Engineer: A lone tryptophan marks the binding site on our target, a bacteriocin immunity protein from Lactiplantibacillus.

The target sequence is MMKQQQKLARLTTVNQLLEQLNTSVPIEKVEIRKLISQAYATINQPDSVTKRYQQIPDAINELIGQLQVMAVAKKYHFSSEQDQLIANLTTSTNKMFAHGWYGLIAMSGIGK

The starting minibinder, 76 residues long, is SKQKRVILKIVKEYFEKAKFVGDKEKLSDLLVKKYSKELERVGLTKLDVERYIIAVTYLTGGKPELIEPTLDILFQ

Predicted structure:
């Protein structure tokens, strides 16, 4: 198990990336901003650092899946900056990619 | 659509092979190379293929019988 300080550092990184991604999205794109806000809430709702850390893989993978659905449905065109932020999010959560449907995909491929 | 048919072939092959390989990125790279002429012909990029693989996997939960109905909705 990771030490508390390492879990907090990972939470800080993920939250900063989520904030950067949200800021990069125009305010009128409310559906995307809602998805980002929901991921942030899922991660930061629990009372403890350990429980918040445990939310990261599922919350981020849900967000990324939904964002790629919007991209292929042509509901949003992601900039290269936004794709890089998404790639950075996948890298920050990569130890948990073996769960469920996430084990079938190469999340690191998006930003390339 | 022509794009749908190319994506359908790629995603079906991905679902068939992904459970047997550890390096999913290498698998997707190989499939993009294998279908490169078809992808160019219908105007799809490598990034498009990677997005469809993620989106379809997410929507289907990895169930191959749901691939085609899911793509029918996405290409509507």
């Amino acid at each position: 198990m990771m030490k508390q300080q390492q879990k907090l550092a990972r939470l800080t990184t993920v939250n900063q990336l989520l904030e950067q991604l949200n800021t990069s999205v125009p305010i009128e794109k409310v559906e995307i901003r809602k998805l980002i806000s929901q991921a942030y809430a899922t991660i930061n709702q629990p009372d403890s650092v350990t429980k918040r850390y445990q939310q990261i893989p599922d919350a981020i993978n849900e967000l990324i899946g939904q964002l790629q659905v919007m991209a292929v449905a042509k509901k949003y065109h992601f900039s290269s900056e936004q794709d890089q932020l998404i790639a950075n999010l996948t890298t920050s959560t990569n130890k948990m990619f073996a769960h469920g449907w996430y084990g079938l995909i190469a999340m690191s491929g998006i930003g390339k | 659509s022509k794009q749908k048919r190319v994506i359908l072939k790629i995603v079906k092959e991905y679902f068939e092979k992904a459970k047997f390989v550890g390096d999913k990125e290498k698998l997707s790279d190989l499939l993009v190379k294998k279908y490169s002429k078809e992808l160019e012909r219908v105007g799809l990029t490598k990034l498009d293929v990677e997005r469809y693989i993620i989106a379809v996997t997410y929507l289907t939960g990895g169930k191959p019988e749901l691939i085609e109905p899911t793509l029918d909705i996405l290409f509507q």

Analyst: That tryptophan is W101, and the site also includes a helical face from E62 to V72 and a tail from A106 to K112. The binder meets it mainly through helix 3. Every structure and outcome here is computed, and none is measured.

Engineer: How does the candidate E50->L + A55->T compare with the start, our initial reference?

Analyst: It scores far below it. In helix 3, E50 grazes target G109 and I110, while A55 nestles against target Q68, V69 and V72. The mutant has no reliable placement. Branched threonine may crowd the alanine's space, but the mutations cannot be separated.

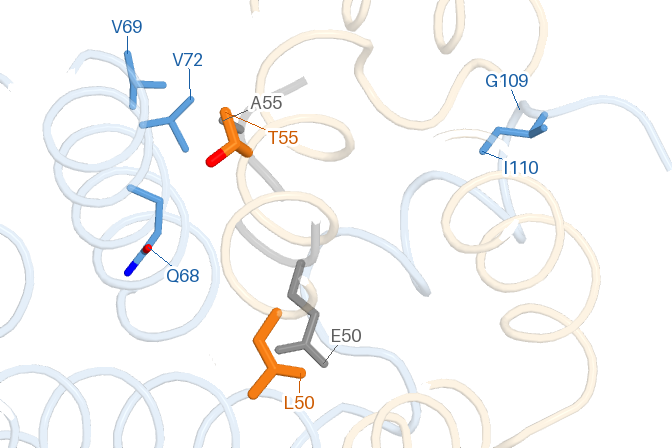
E50->L + A55->T, with old side chains gray, new ones orange, and target Q68, V69, V72, G109 and I110 blue. These views use one predicted model apiece and draw its polar contacts as dashes; the discussion ignores those that don't recur across predictions.

Engineer: What about K2->E + G61->K?

Analyst: The modelled interface improves, and this becomes the reference. Position 2, in helix 1, makes no lasting contact either way. In a binder loop, G61 only brushes target W101, whereas lysine lies against it, and binder I54 also gains target I64. Lysine's long hydrocarbon stem suits an aromatic ring, though neither mutation can be credited alone.

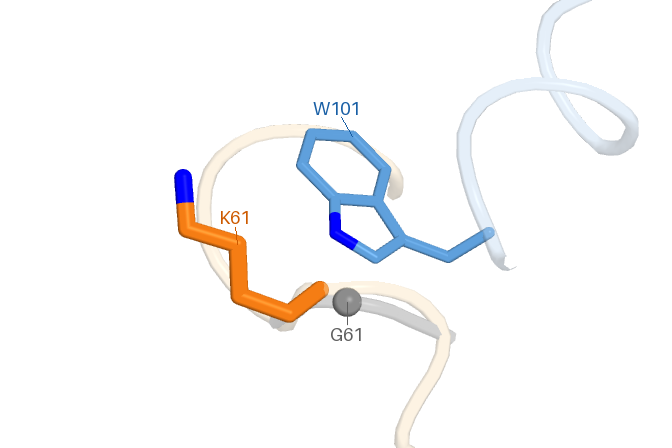
G61->K beside target W101.

Engineer: And E25->K + L30->M, in helix 2?

Analyst: It scores level with the reference, which stays. E25 has a hydrogen bond to target S108 and a salt bridge to target K112; lysine gives up those bonds but still touches both residues. Position 30 stays out of the interface. The salt bridge appears dispensable.

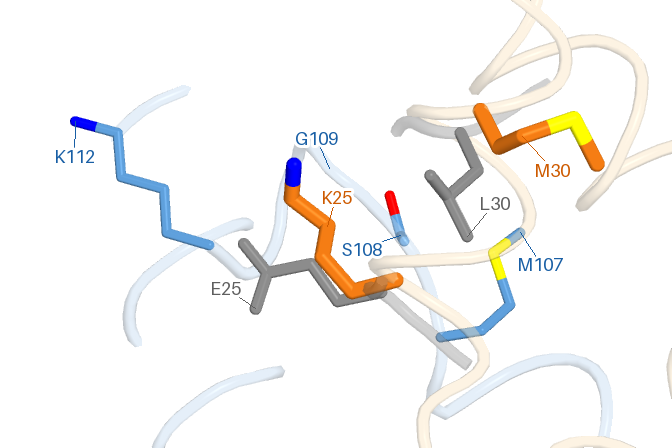
E25->K + L30->M with target M107, S108, G109 and K112.

Engineer: How does A18->L + L47->P fare?

Analyst: It underperforms badly in silico. A18, in helix 1, skims target L104, while leucine meets target I110 in a different binding pose. In helix 3, proline loses L47's faint contacts with target D83, I110 and G111. Proline may distort the helix, or the added bulk at 18 may displace the binder.

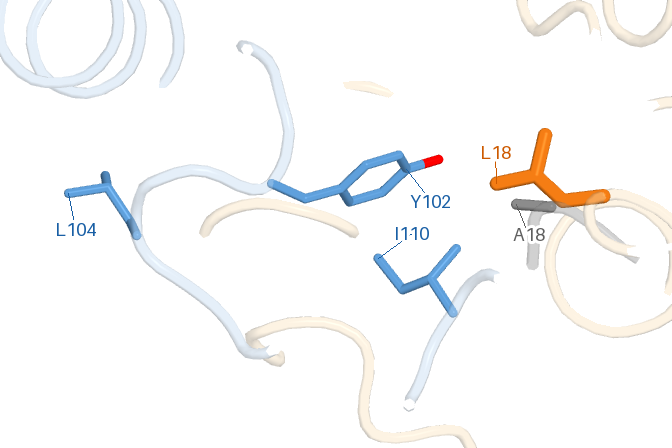
A18->L with target Y102, L104 and I110.

Engineer: What happens with E50->Q + I54->D?

Analyst: Predicted affinity is about unchanged, so neither is kept. I54, in helix 3, rests against target I64, Q68, I105 and I110. Aspartate keeps I64 and hydrogen-bonds to Q68, while position 50 lets go of target G109 and I110. The binder shifts, its K24 and E25 bonding to target N61 and T91, which may offset the losses.

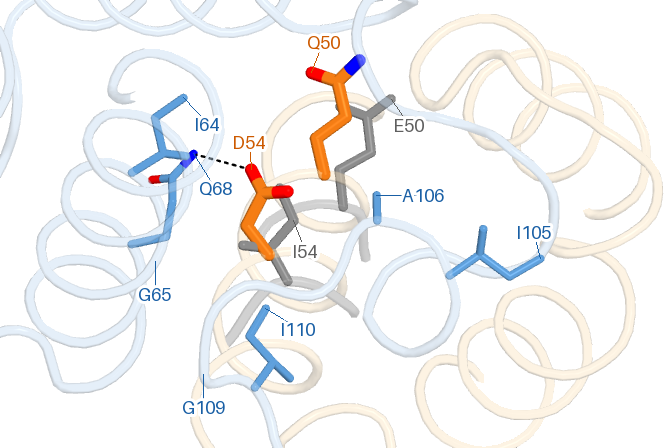
E50->Q + I54->D with target I64, Q68, I105, G109 and I110.

Engineer: And S28->Q + E50->Q?

Analyst: This pair is expected to enhance affinity, and both join the reference. S28, in helix 2, has no stable contact, but the longer glutamine hydrogen-bonds to the backbone of target A106. Q50 keeps the contact with target I110 and bonds to the backbone of target G109. Amides both donate and accept hydrogen bonds, which plausibly suits this exposed tail.

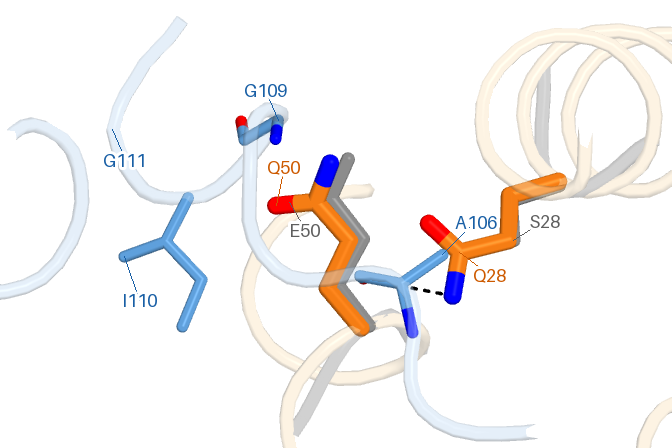
S28->Q + E50->Q with target A106, G109, I110 and G111.

Engineer: What does L47->I + Y58->A do?

Analyst: The modelled interface deteriorates sharply. Y58, in helix 3, hydrogen-bonds to target E62 and covers target G65, Q66 and W101; alanine retains only G65. Position 47 loses target I110, the pose shifts, and binder K61 leaves W101. Removing the ring is the likelier cause, though it is not isolated.

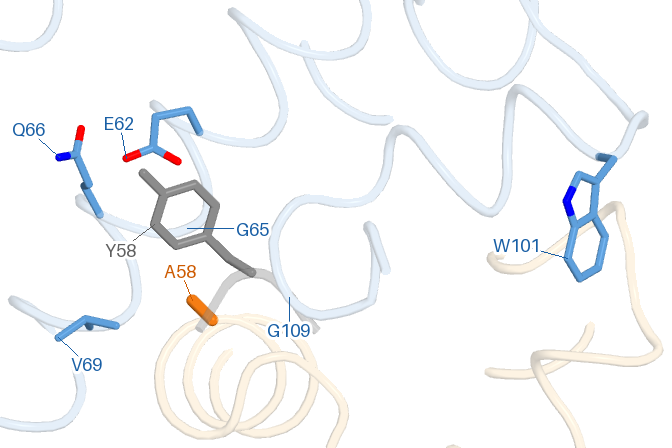
Y58->A with target E62, G65, Q66 and W101.

Engineer: How about Y14->F + K61->G?

Analyst: It performs about equally in silico, and the reference stands. In helix 1, phenylalanine loses tyrosine's hydrogen bond to the backbone of target L104 but leans on that residue. Glycine nearly releases target W101. Meanwhile, binder E25 pairs with target K112, and binder Y58 reaches target I105. Neither the hydroxyl nor the lysine seems essential.

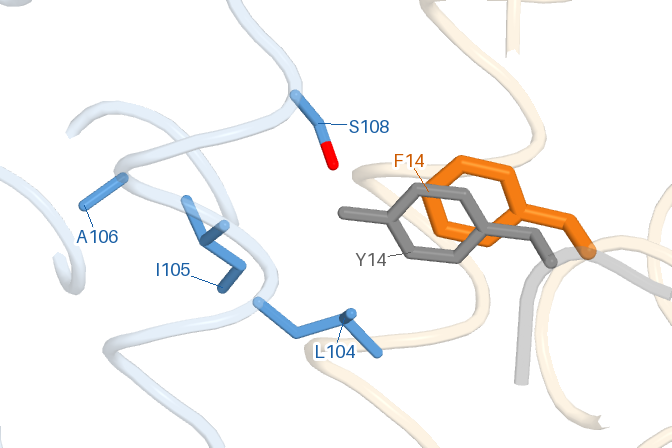
Y14->F with target L104, I105, A106 and S108.

Engineer: What is predicted for K46->N + R51->N, in helix 3?

Analyst: It scores far below the reference. K46 has no persistent partner, but R51 hydrogen-bonds to target Q68, touches target A71 and forms a salt bridge with target D83. The mutant finds no dependable pose. Short, neutral asparagine probably cannot replace that arginine, although position 46 may contribute.

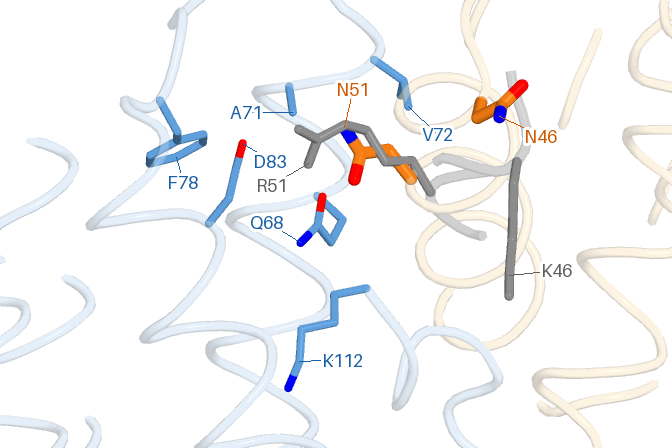
K46->N + R51->N with target Q68, A71 and D83.

Engineer: And I54->V + L59->H?

Analyst: These are expected to reduce affinity greatly. Valine keeps target I64, Q68, I105 and I110 but loses M107. Further along helix 3, histidine abandons L59's contact with target V69, and binder L47 also loses I110. Thinner hydrophobic coverage may be responsible, from either mutation or both.

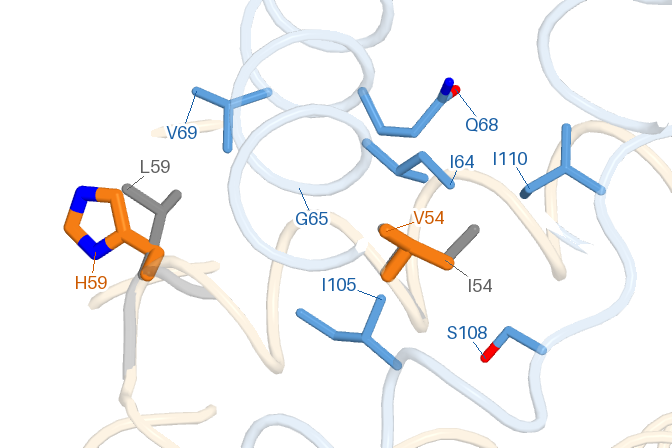
I54->V + L59->H with target I64, Q68, V69, I105 and I110.

Engineer: What about I54->F alone?

Analyst: It underperforms by a wide margin in silico. The ring keeps target I64, Q68 and I105 and adds G65, but loses M107 and I110. Since the aspartate candidate also loses I110 without penalty, I infer that bulk or shape is the problem.

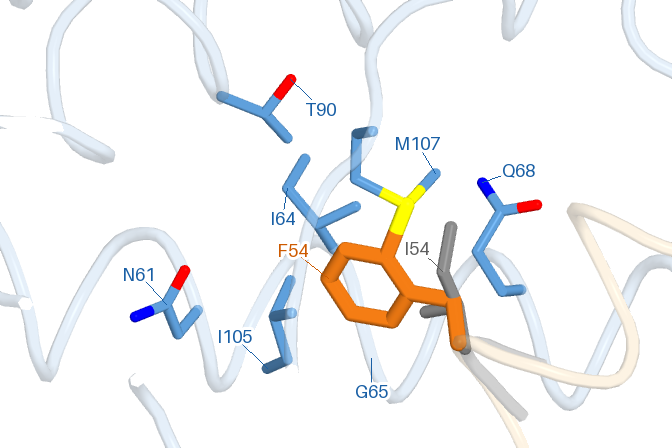
I54->F with target I64, G65, Q68, I105 and M107.

Engineer: How does E25->K do by itself?

Analyst: It scores above the reference and replaces it. Here E25 merely touches target S108, whereas K25 forms a backbone-to-backbone hydrogen bond with target M107. Binder Q28 now bonds to the backbone of target G109, which binder I54 also contacts. Lysine may help indirectly, by changing how the tail settles. Its earlier neutral result could reflect L30->M or the absence of the new glutamines.

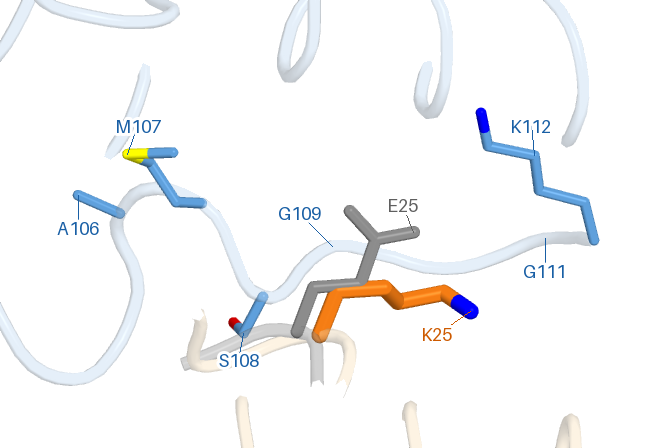
E25->K with target M107, S108, G109 and K112.

Engineer: And Y52->R, in helix 3?

Analyst: The modelled interface holds steady, so tyrosine stays. Both side chains lie against target V72, suggesting that arginine's stem can stand in for the ring.

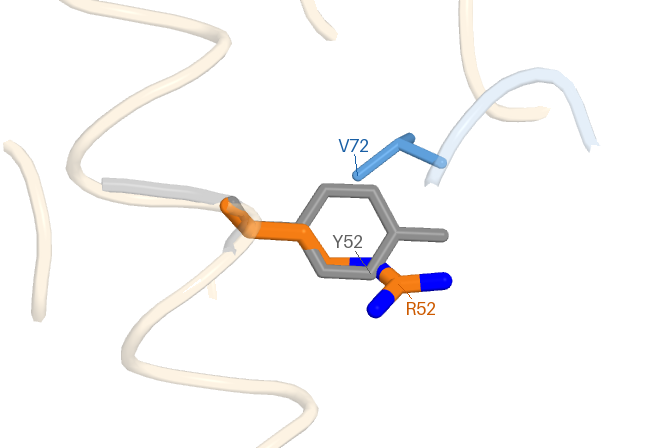
Y52->R beside target V72.

Engineer: What comes of Q50->H + K61->Q?

Analyst: The modelled interface deteriorates markedly. Q50 touches target I110 and, in this reference, bonds to the backbone of target G111; histidine only rests on target G109. Binder K25 and Q28 also lose their hydrogen bonds to the tail. Q61 still meets target W101, so disruption along the tail is the likelier explanation.

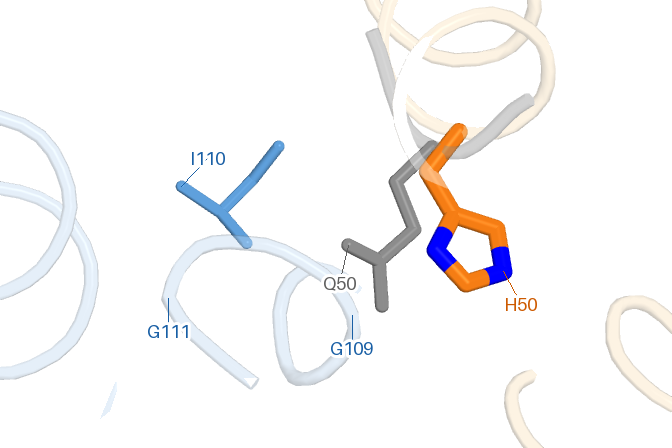
Q50->H with target G109, I110 and G111.

Engineer: How about L47->F + Y52->L?

Analyst: That candidate scores far below the reference. F47 keeps target I110 and adds D83 and G111, and L52 still meets target V72. Elsewhere, some contacts appear and others vanish, so the contacts do not explain the drop.

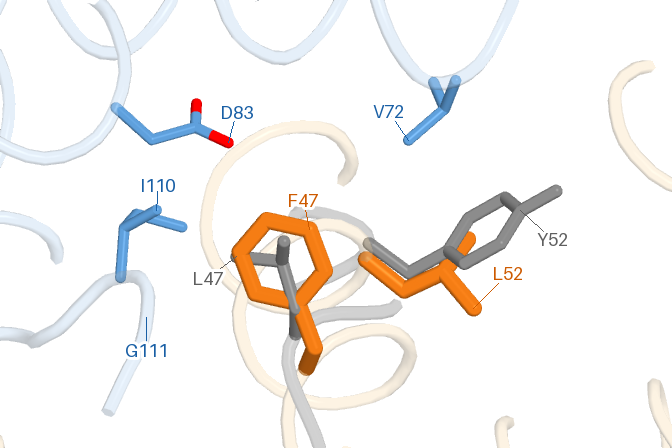
L47->F + Y52->L with target V72, D83, I110 and G111.

Engineer: And K25->A + Q28->F?

Analyst: It is expected to reduce affinity substantially. Hydrogen bonds to the backbone of target M107 and G109 give way to simple contact, with both new residues against M107. Binder R51 also loses its bond to target Q68. Nonpolar contact seems a poor substitute for these bonds.

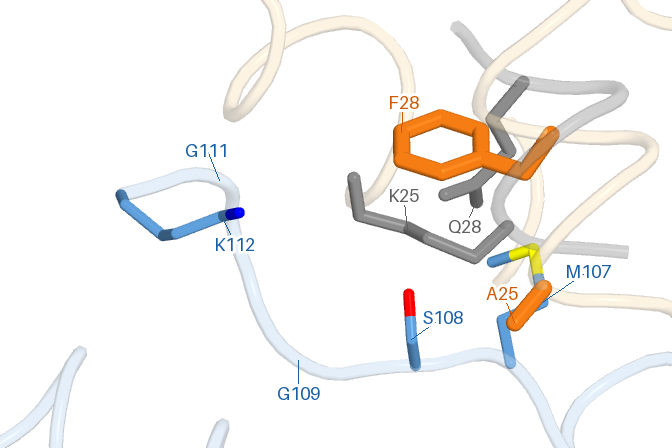
K25->A + Q28->F with target M107, S108 and G109.

Engineer: Which design is best overall?

Analyst: The one carrying K2->E + E25->K + S28->Q + E50->Q + G61->K. It far outperforms the start in silico, and its interface is confidently predicted.

Its sequence is SEQKRVILKIVKEYFEKAKFVGDKKKLQDLLVKKYSKELERVGLTKLDVQRYIIAVTYLTKGKPELIEPTLDILFQ

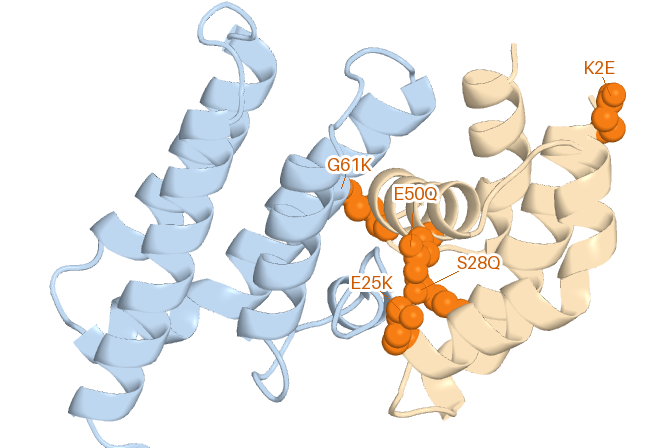
The final complex, with the target pale blue, the binder pale orange, and side chains that differ from the start as orange spheres.

Engineer: What does this target want from a binder?

Analyst: The predictions favor a central helix with R51 reaching target Q68 and D83, Y58 spanning target E62 and W101, and I54 between target I64 and I105. A small A55 and a nonpolar L59 appear to suit target V69. Along the target's tail, they favor hydrogen bonds to its backbone, from glutamines at binder positions 28 and 50 and from the main chain of K25. Binder positions 14, 52 and 61 tolerate some alternatives.

They argue against phenylalanine at binder position 54. With less certainty, because the mutations come paired, they also disfavor proline at 47, shortening R51 or Y58, enlarging A55, and trading the hydrogen bonds to the tail for nonpolar contact.